# Fitting a nanobody to the surface of MraZ

The binder covers a mixed surface on the transcriptional regulator MraZ from Chloroflexota: aromatic side chains near the amino terminus, a pair of strands joined by a short loop, and an acidic helix near the carboxyl terminus. Every structure and binding outcome described here is computed rather than measured.

Target sequence: MYFFGTFEHSIDERGRLAIPARYRRAFVDGGVLRPSPDGALELYTQQSFDSEATRRLESGNGNRERSSRRTRRSFLHDAYSVELDKQGRILIPQILRENGSLENRCTLVGCGDYVEIWDPNLWENELTSIPQDE

Starting nanobody: AVQLQASGGGFVQPGGSLRLSCAASGFTSGIHRAGWFRQAPGKEREFVSYIRWPRGRTYYEDSVKGRFTISRDNSKNTVYLQMNSLRAEDTATYYCAAEFRDEITGKFQPYWGQGTQVTVSS

This is the structural model for those sequences.
Amino acid sequence: MYFFGTFEHSIDERGRLAIPARYRRAFVDGGVLRPSPDGALELYTQQSFDSEATRRLESGNGNRERSSRRTRRSFLHDAYSVELDKQGRILIPQILRENGSLENRCTLVGCGDYVEIWDPNLWENELTSIPQDE
Amino acid sequence: AVQLQASGGGFVQPGGSLRLSCAASGFTSGIHRAGWFRQAPGKEREFVSYIRWPRGRTYYEDSVKGRFTISRDNSKNTVYLQMNSLRAEDTATYYCAAEFRDEITGKFQPYWGQGTQVTVSS
């Protein structure tokens, strides 16, 4: 299962977001939401979340096992489990809606093995930002 | 209409390297990301990698991280996938895809290229 495509959807007054129909099969066993440093939310399947958490541990490299474990714990600490309801929607916790500046509309961006959920204005800035090299 | 032409597949021994190219032609204004997917016989198509405009942010499926590198050449409207340390399980038909944003409607539309075969003989 892979995520490709960009969709605009609404968040209802209870904080529920309909997942695009072709993505719903990936979330029948639930998913994981967390904030991104870019201001978006990241929506993972349980499998892709576990893989990403493991990757962050390994990127800490060799003899820095304690540093790698701390990185993984930080990644897991900000994570919230979600489930599809009968209408194919997930409830986005209020704290995550605030972190993502999400009100009543959002843009869902398929990113291969996970989905990004953006405030539409932040997404427009991402599309128009000039890359900055270091 | 946009057309995508994938090339660079072939036969290679395990541990070898290949470089795939995906050249876009036609009206390419509005393409904001492009990438690679693959499908082995009897399996579902899976994500490999993509790159996003304008910042060049890249994404990789876990099994290829550290071995595959996606890049782009805007002057040639071409996306590349450098595949190193190839393994038998990388054997598949590789497809390139791009997403176009219609500047009038704002809607995003995917385009798919033909596949190119990669065979890693064990």
């Amino acid at each position: 299962m892979y995520f490709f495509g960009t969709f605009e959807h609404s968040i209802d007054e209870r904080g529920r977001l309909a997942i695009p129909a072709r993505y719903r099969r990936a979330f029948v066993d639930g998913g994981v939401l967390r904030p991104s440093p870019d201001g978006a939310l990241e929506l993972y399947t349980q499998q892709s979340f576990d893989s990403e958490a493991t990757r962050r541990l390994e990127s800490g490299n060799g003899n820095r096992e304690r540093s790698s474990r701390r990185t993984r714990r930080s990644f897991l600490h900000d994570a919230y489990s979600v489930e599809l309801d009968k209408q194919g929607r997930i409830l986005i916790p209020q704290i995550l809606r605030e972190n993502g500046s999400l009100e009543n509309r959002c843009t869902l961006v398929g990113c291969g093995d996970y989905v990004e959920i953006w405030d539409p204005n932040l997404w427009e800035n991402e599309l128009t930002s000039i890359p900055q090299d270091e | 209409a946009v057309q995508l032409q994938a090339s660079g597949g072939g036969f290679v021994q395990p541990g070898g390297s290949l470089r795939l190219s995906c050249a876009a032609s036609g009206f390419t204004s509005g393409i904001h990301r492009a990438g690679w997917f693959r499908q082995a016989p009897g399996k579902e198509r899976e994500f490999v990698s993509y790159i996003r405009w304008p910042r060049g942010r890249t994404y990789y499926e876990d099994s290829v991280k550290g071995r595959f590198t996606i890049s782009r050449d805007n002057s040639k409207n071409t996306v590349y996938l450098q595949m190193n340390s190839l393994r038998a399980e990388d054997t598949a038909t590789y497809y390139c895809a791009a997403e176009f944003r219609d500047e009038i409607t704002g809607k995003f539309q995917p385009y798919w290229g033909q596949g190119t075969q990669v065979t890693v003989s064990s």

Numbering is sequential along each chain and follows no antibody scheme. Each candidate is compared with the template, the best design so far.

## 1. Arg101His

In CDR3, binder Arg101 forms a salt bridge with target Glu124 and rests against target Leu127. Histidine presumably makes the binder inferior to the template. His101 finds no lasting contact, probably because it is too short and too seldom charged to replace arginine. A new contact between binder Pro110 and target Phe4 does not compensate.

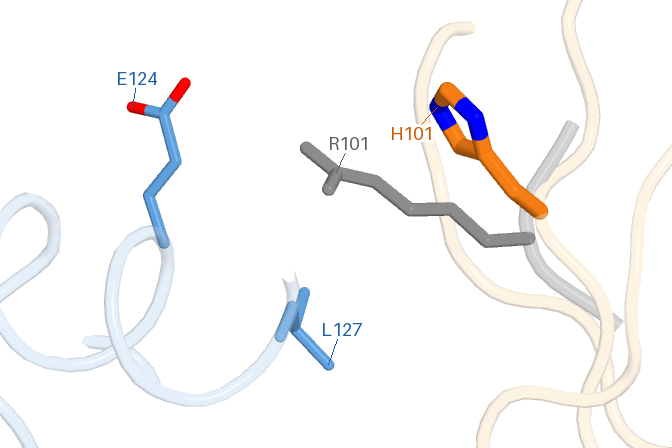
Arg101His, with the old side chain in gray, the new one in orange, and target Glu124 and Leu127 in blue. Dashes in these pictures mark polar contacts in a single prediction; the text counts only contacts that most of the models share.

## 2. Tyr50Arg

Binder Tyr50, in CDR2, lies against target Cys111. Engineered into the template, arginine is predicted to loosen binding greatly. The candidate cannot be placed reliably on the target, so its contacts are unknown. A charge may be unwelcome on this largely nonpolar patch.

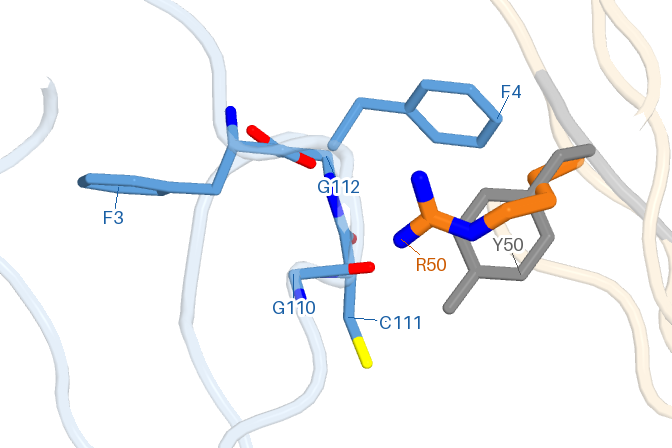
Tyr50Arg, overlaid on the template's pose, with target Phe4, Cys111 and Gly112.

## 3. Phe108Met

Binder Phe108, in CDR3, touches target Thr6 and Leu127. With methionine here, the candidate is expected to outperform the template. Met108 keeps the Thr6 contact, and binder Glu99 gains one with target Phe4. A flexible nonpolar chain may settle more easily than a rigid ring. The edit is carried forward.

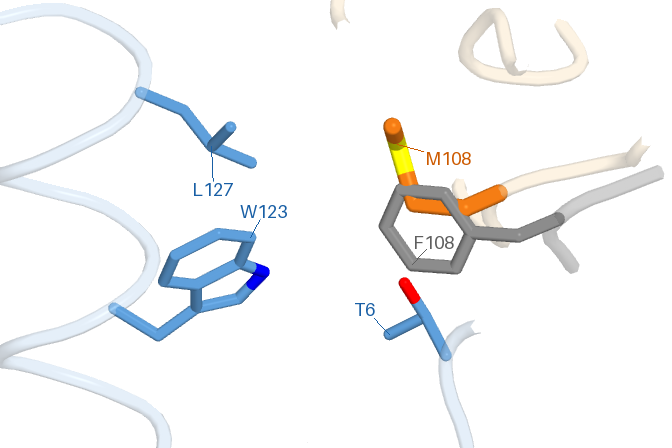
Phe108Met with target Thr6, Trp123 and Leu127.

## 4. Arg33Asn and Gln109Asn

In CDR1, binder Arg33 contacts target Phe4 and Val109 and hydrogen-bonds to the target backbone at Gly5 and Gly110. Binder Gln109, in CDR3, has no consistent target partner. Following both edits, modelled binding is enhanced, and the pair joins the template.

Asn33 only grazes target Phe4 and Thr6, while Asn109 stays out of contact, so the contacts do not explain the gain. Removing a bulky charged group from the interface may help, but neither edit is tested alone.

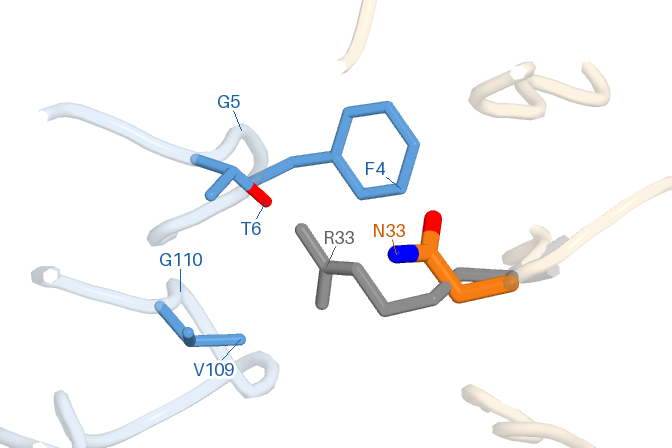
Arg33Asn with target Phe4, Gly5, Thr6, Val109 and Gly110.

## 5. Tyr50Trp

Binder Tyr50 now rests on both Phe4 and Cys111 of the target. The prediction for tryptophan, in short, is much worse binding. No dependable arrangement of the complex emerges. The double ring is possibly too large for the space that tyrosine fills.

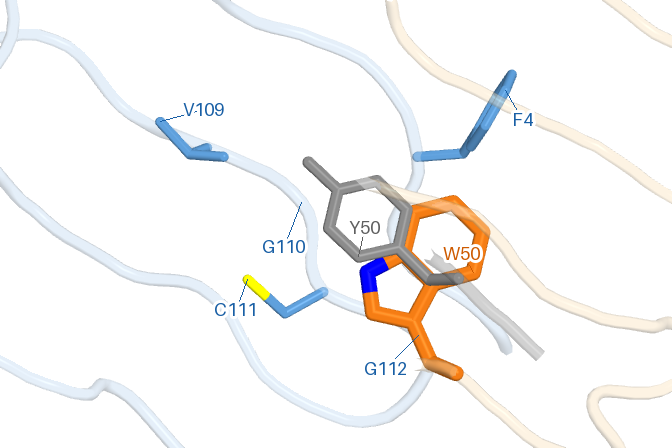
Tyr50Trp with target Phe4, Val109 and Cys111.

## 6. Tyr50Phe and Arg55Gln

In CDR2, binder Tyr50 touches target Phe4 and Cys111, and binder Arg55 forms a salt bridge with target Glu126. Predicted affinity for the double variant goes down.

Phe50 keeps both ring contacts and adds target Gly112, whereas Gln55 merely brushes target Glu126, Ser129 and Pro131. Binder Arg57 also switches from target Glu126 to Glu116. Lost charge pairing is a plausible cause, although the missing tyrosine hydroxyl could contribute.

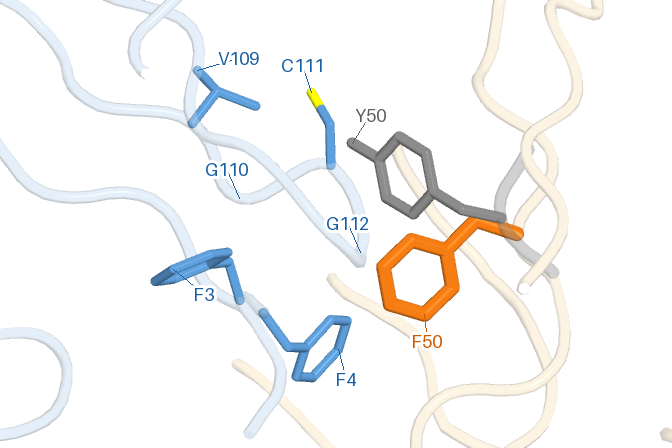
Tyr50Phe with target Phe4, Cys111 and Gly112.

## 7. Trp53Lys and Arg55Leu

Both CDR2 positions face target Glu126, which binder Trp53 skims and binder Arg55 holds by a salt bridge. Together, the edits presumably make the binder far inferior to the template. Lys53 scarcely reaches target Leu127, and Leu55 lies on target Ser129 and Ile130. The relocated positive charge does not restore the bridge, which may explain part of the loss, but the two effects cannot be separated.

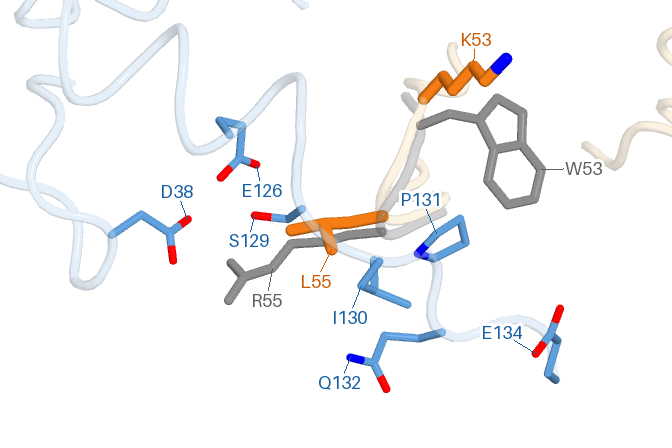
Trp53Lys and Arg55Leu with target Glu126, Ser129, Ile130 and Pro131.

## 8. Asn33Tyr

Binder Asn33 makes only glancing contact with target Phe4 and Thr6. Built into the template, tyrosine sharply loosens computed binding. Tyr33 reaches target Val109 and Trp123, but binder Glu44, in the framework, loses its salt bridge to target Arg25. A large residue here may nudge the whole nanobody out of position, making added local contact a poor trade.

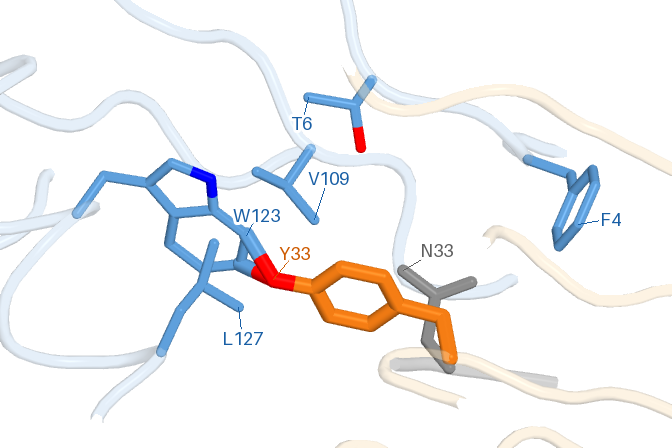
Asn33Tyr with target Phe4, Thr6, Val109 and Trp123.

## 9. Arg55Gly

This edit removes the side chain of binder Arg55, which pairs with target Glu126. The template is expected to remain the better binder. Gly55 hardly meets target Pro131, and binder Arg57 loses its own bridge to Glu126. As a single edit, this points more directly to the value of charge pairing, though glycine may also slacken the loop.

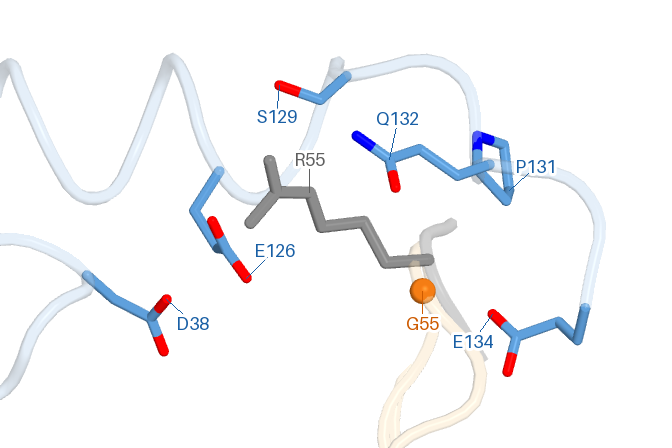
Arg55Gly with target Glu126, Ser129 and Pro131.

## 10. Arg55Pro

The same binder arginine, bridged to target Glu126, now becomes proline. Following the edit, predicted binding is reduced. Pro55 still touches Glu126 but offers it no opposite charge. Since flexible glycine and rigid proline both fall short, the missing salt bridge is the simplest shared explanation.

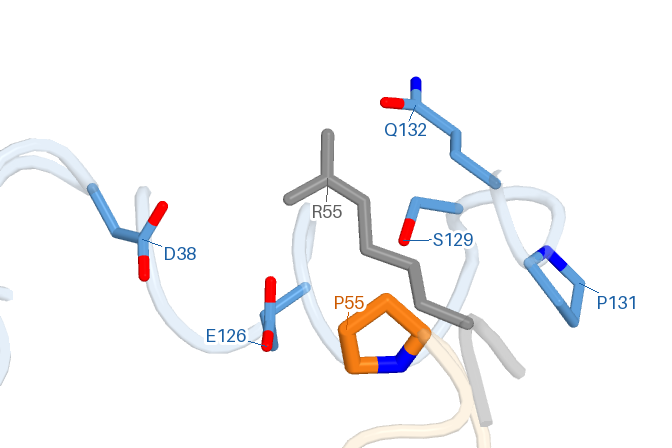
Arg55Pro with target Asp38, Glu126 and Pro131.

## 11. Tyr59Arg

Binder Tyr59, in CDR2, leans on target Tyr114 and hydrogen-bonds to target Glu116. In brief, the prediction for arginine is better binding, and this candidate becomes the template.

Arg59 retains the Tyr114 contact and forms salt bridges with target Glu52 and Asp113, while binder Arg57 trades target Glu126 for Glu116. Pairing with the acidic groups apparently outweighs any repulsion from the target's own Arg55 nearby.

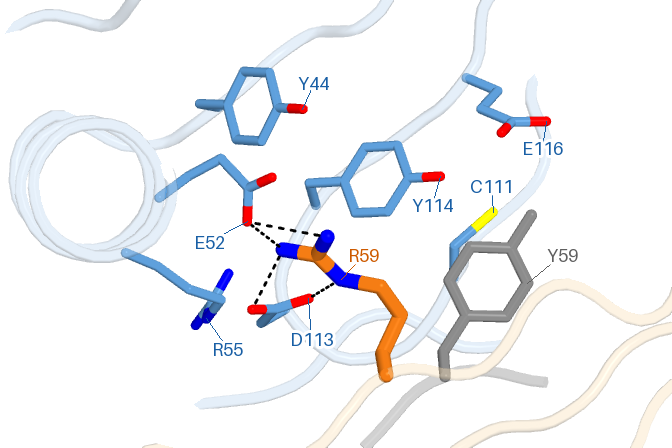
Tyr59Arg with target Glu52, Arg55, Asp113, Tyr114 and Glu116.

## 12. Gly35Asp and Arg59Lys

Binder Gly35, in CDR1, lightly touches target Phe4, while binder Arg59 bridges target Glu52 and Asp113. Predicted affinity for this pair of edits drops steeply. The binder's placement becomes too uncertain to assign contacts. Aspartate may be costly beside a nonpolar ring, or lysine may span the two acids less well than arginine's broad tip.

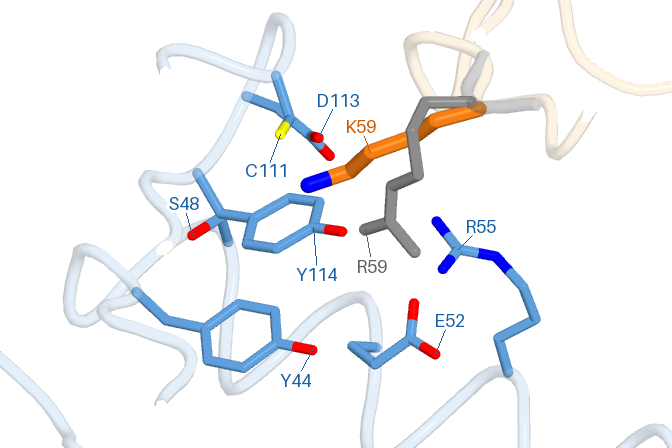
Arg59Lys, overlaid on the template's pose, with target Glu52, Arg55, Asp113 and Tyr114.

## 13. Ala34Trp and Ala98Ile

Binder Ala34 in CDR1 and Ala98 in CDR3 both lie just within reach of target Phe4. Enlarging them together presumably yields a binder much inferior to the template. No trustworthy model of the complex results. The added bulk might crowd the interface or distort the nanobody's loops, and either edit could be responsible.

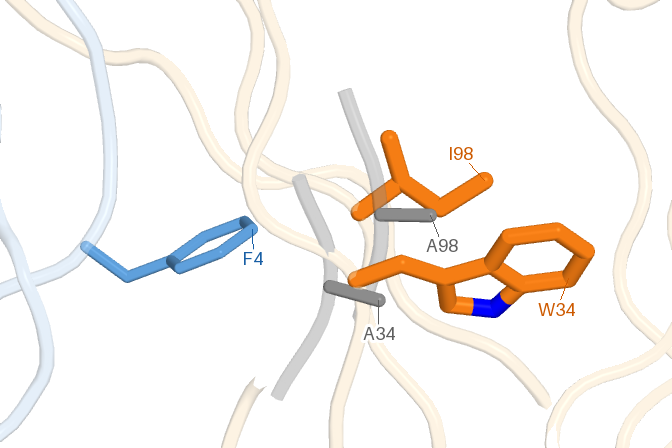
Ala34Trp and Ala98Ile, overlaid on the template's pose, with target Phe4.

## 14. Arg52Tyr

In CDR2, binder Arg52 forms a salt bridge with target Glu116 and lies along target Trp123. Placed in the template, tyrosine is predicted to loosen binding. Tyr52 instead touches and hydrogen-bonds to target Glu126. That neutral interaction probably cannot replace arginine's combination of charge pairing and packing against a ring.

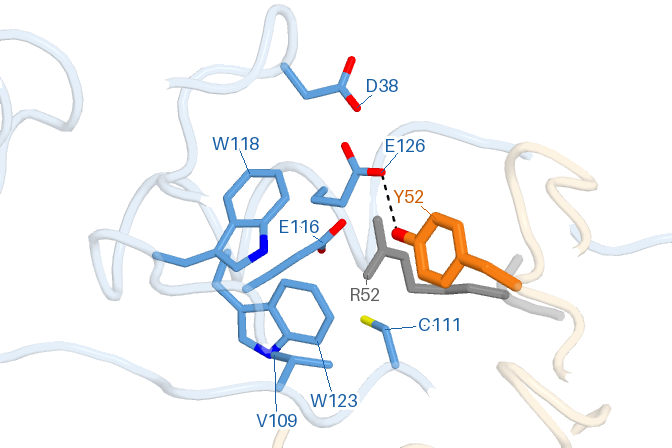
Arg52Tyr with target Glu116, Trp123 and Glu126.

## 15. Pro54Arg

Binder Pro54, also in CDR2, sits against target Ser129 and Pro131. With arginine here, the candidate is expected to roughly match the template. Arg54 hydrogen-bonds to the backbone of target Leu127 and touches target Thr128, but forms no salt bridge. The exchange of contacts seems about even, and the template is kept.

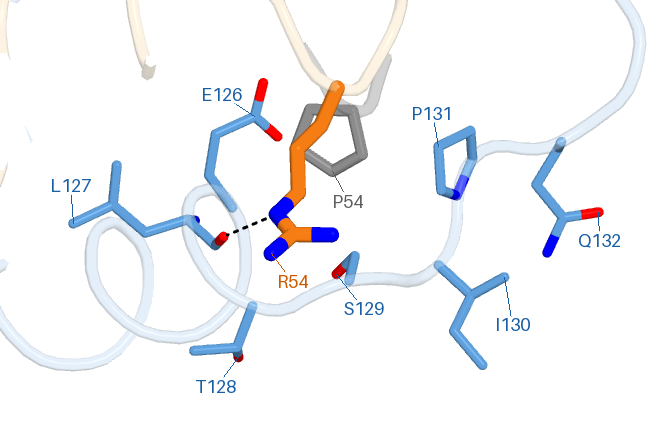
Pro54Arg with target Leu127, Thr128, Ser129 and Pro131.

## What MraZ wants from a binder

The best design is candidate 11, which carries Arg33Asn, Tyr59Arg, Phe108Met and Gln109Asn. It is predicted to bind far better than the starting nanobody, and its interface is modelled with confidence.

Final sequence: AVQLQASGGGFVQPGGSLRLSCAASGFTSGIHNAGWFRQAPGKEREFVSYIRWPRGRTRYEDSVKGRFTISRDNSKNTVYLQMNSLRAEDTATYYCAAEFRDEITGKMNPYWGQGTQVTVSS

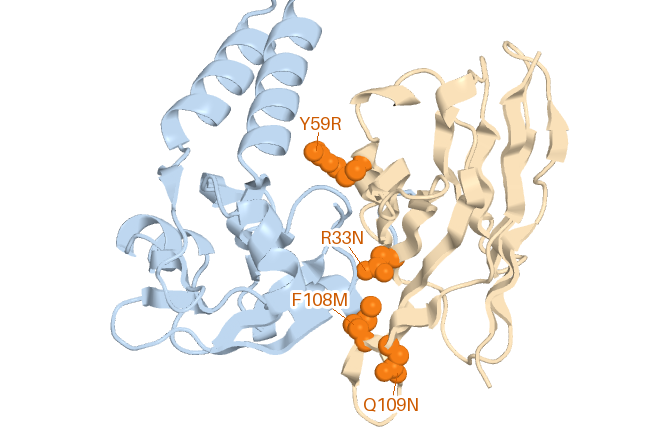
The final complex, with the target in pale blue, the binder in pale orange, and side chains that differ from the start as orange spheres.

The predictions favor arginines in CDR2 that reach acidic partners. Binder Arg52 pairs with target Glu116, binder Arg55 with Glu126, and binder Arg59 with Glu52 and Asp113. Binder Arg57, never edited, bridges target Asp38 and Glu116. In CDR3, Arg101 is favored opposite target Glu124. An arginine without such a partner, as at binder position 54, brings no predicted gain.

Around target Tyr2, Phe4 and Cys111, the models place the binder's aromatic Phe37, Phe47, Tyr50 and Trp112. Only position 50 is tested, and there tyrosine is strongly preferred to arginine or tryptophan. The predictions also favor flexible methionine at binder position 108 and compact asparagine over tyrosine at 33.

They argue against giving up the salt bridges at binder positions 52, 55 and 101. More tentatively, because the evidence comes from paired edits, they disfavor extra bulk at binder positions 34 and 98 or an acid at 35, all beside target Phe4.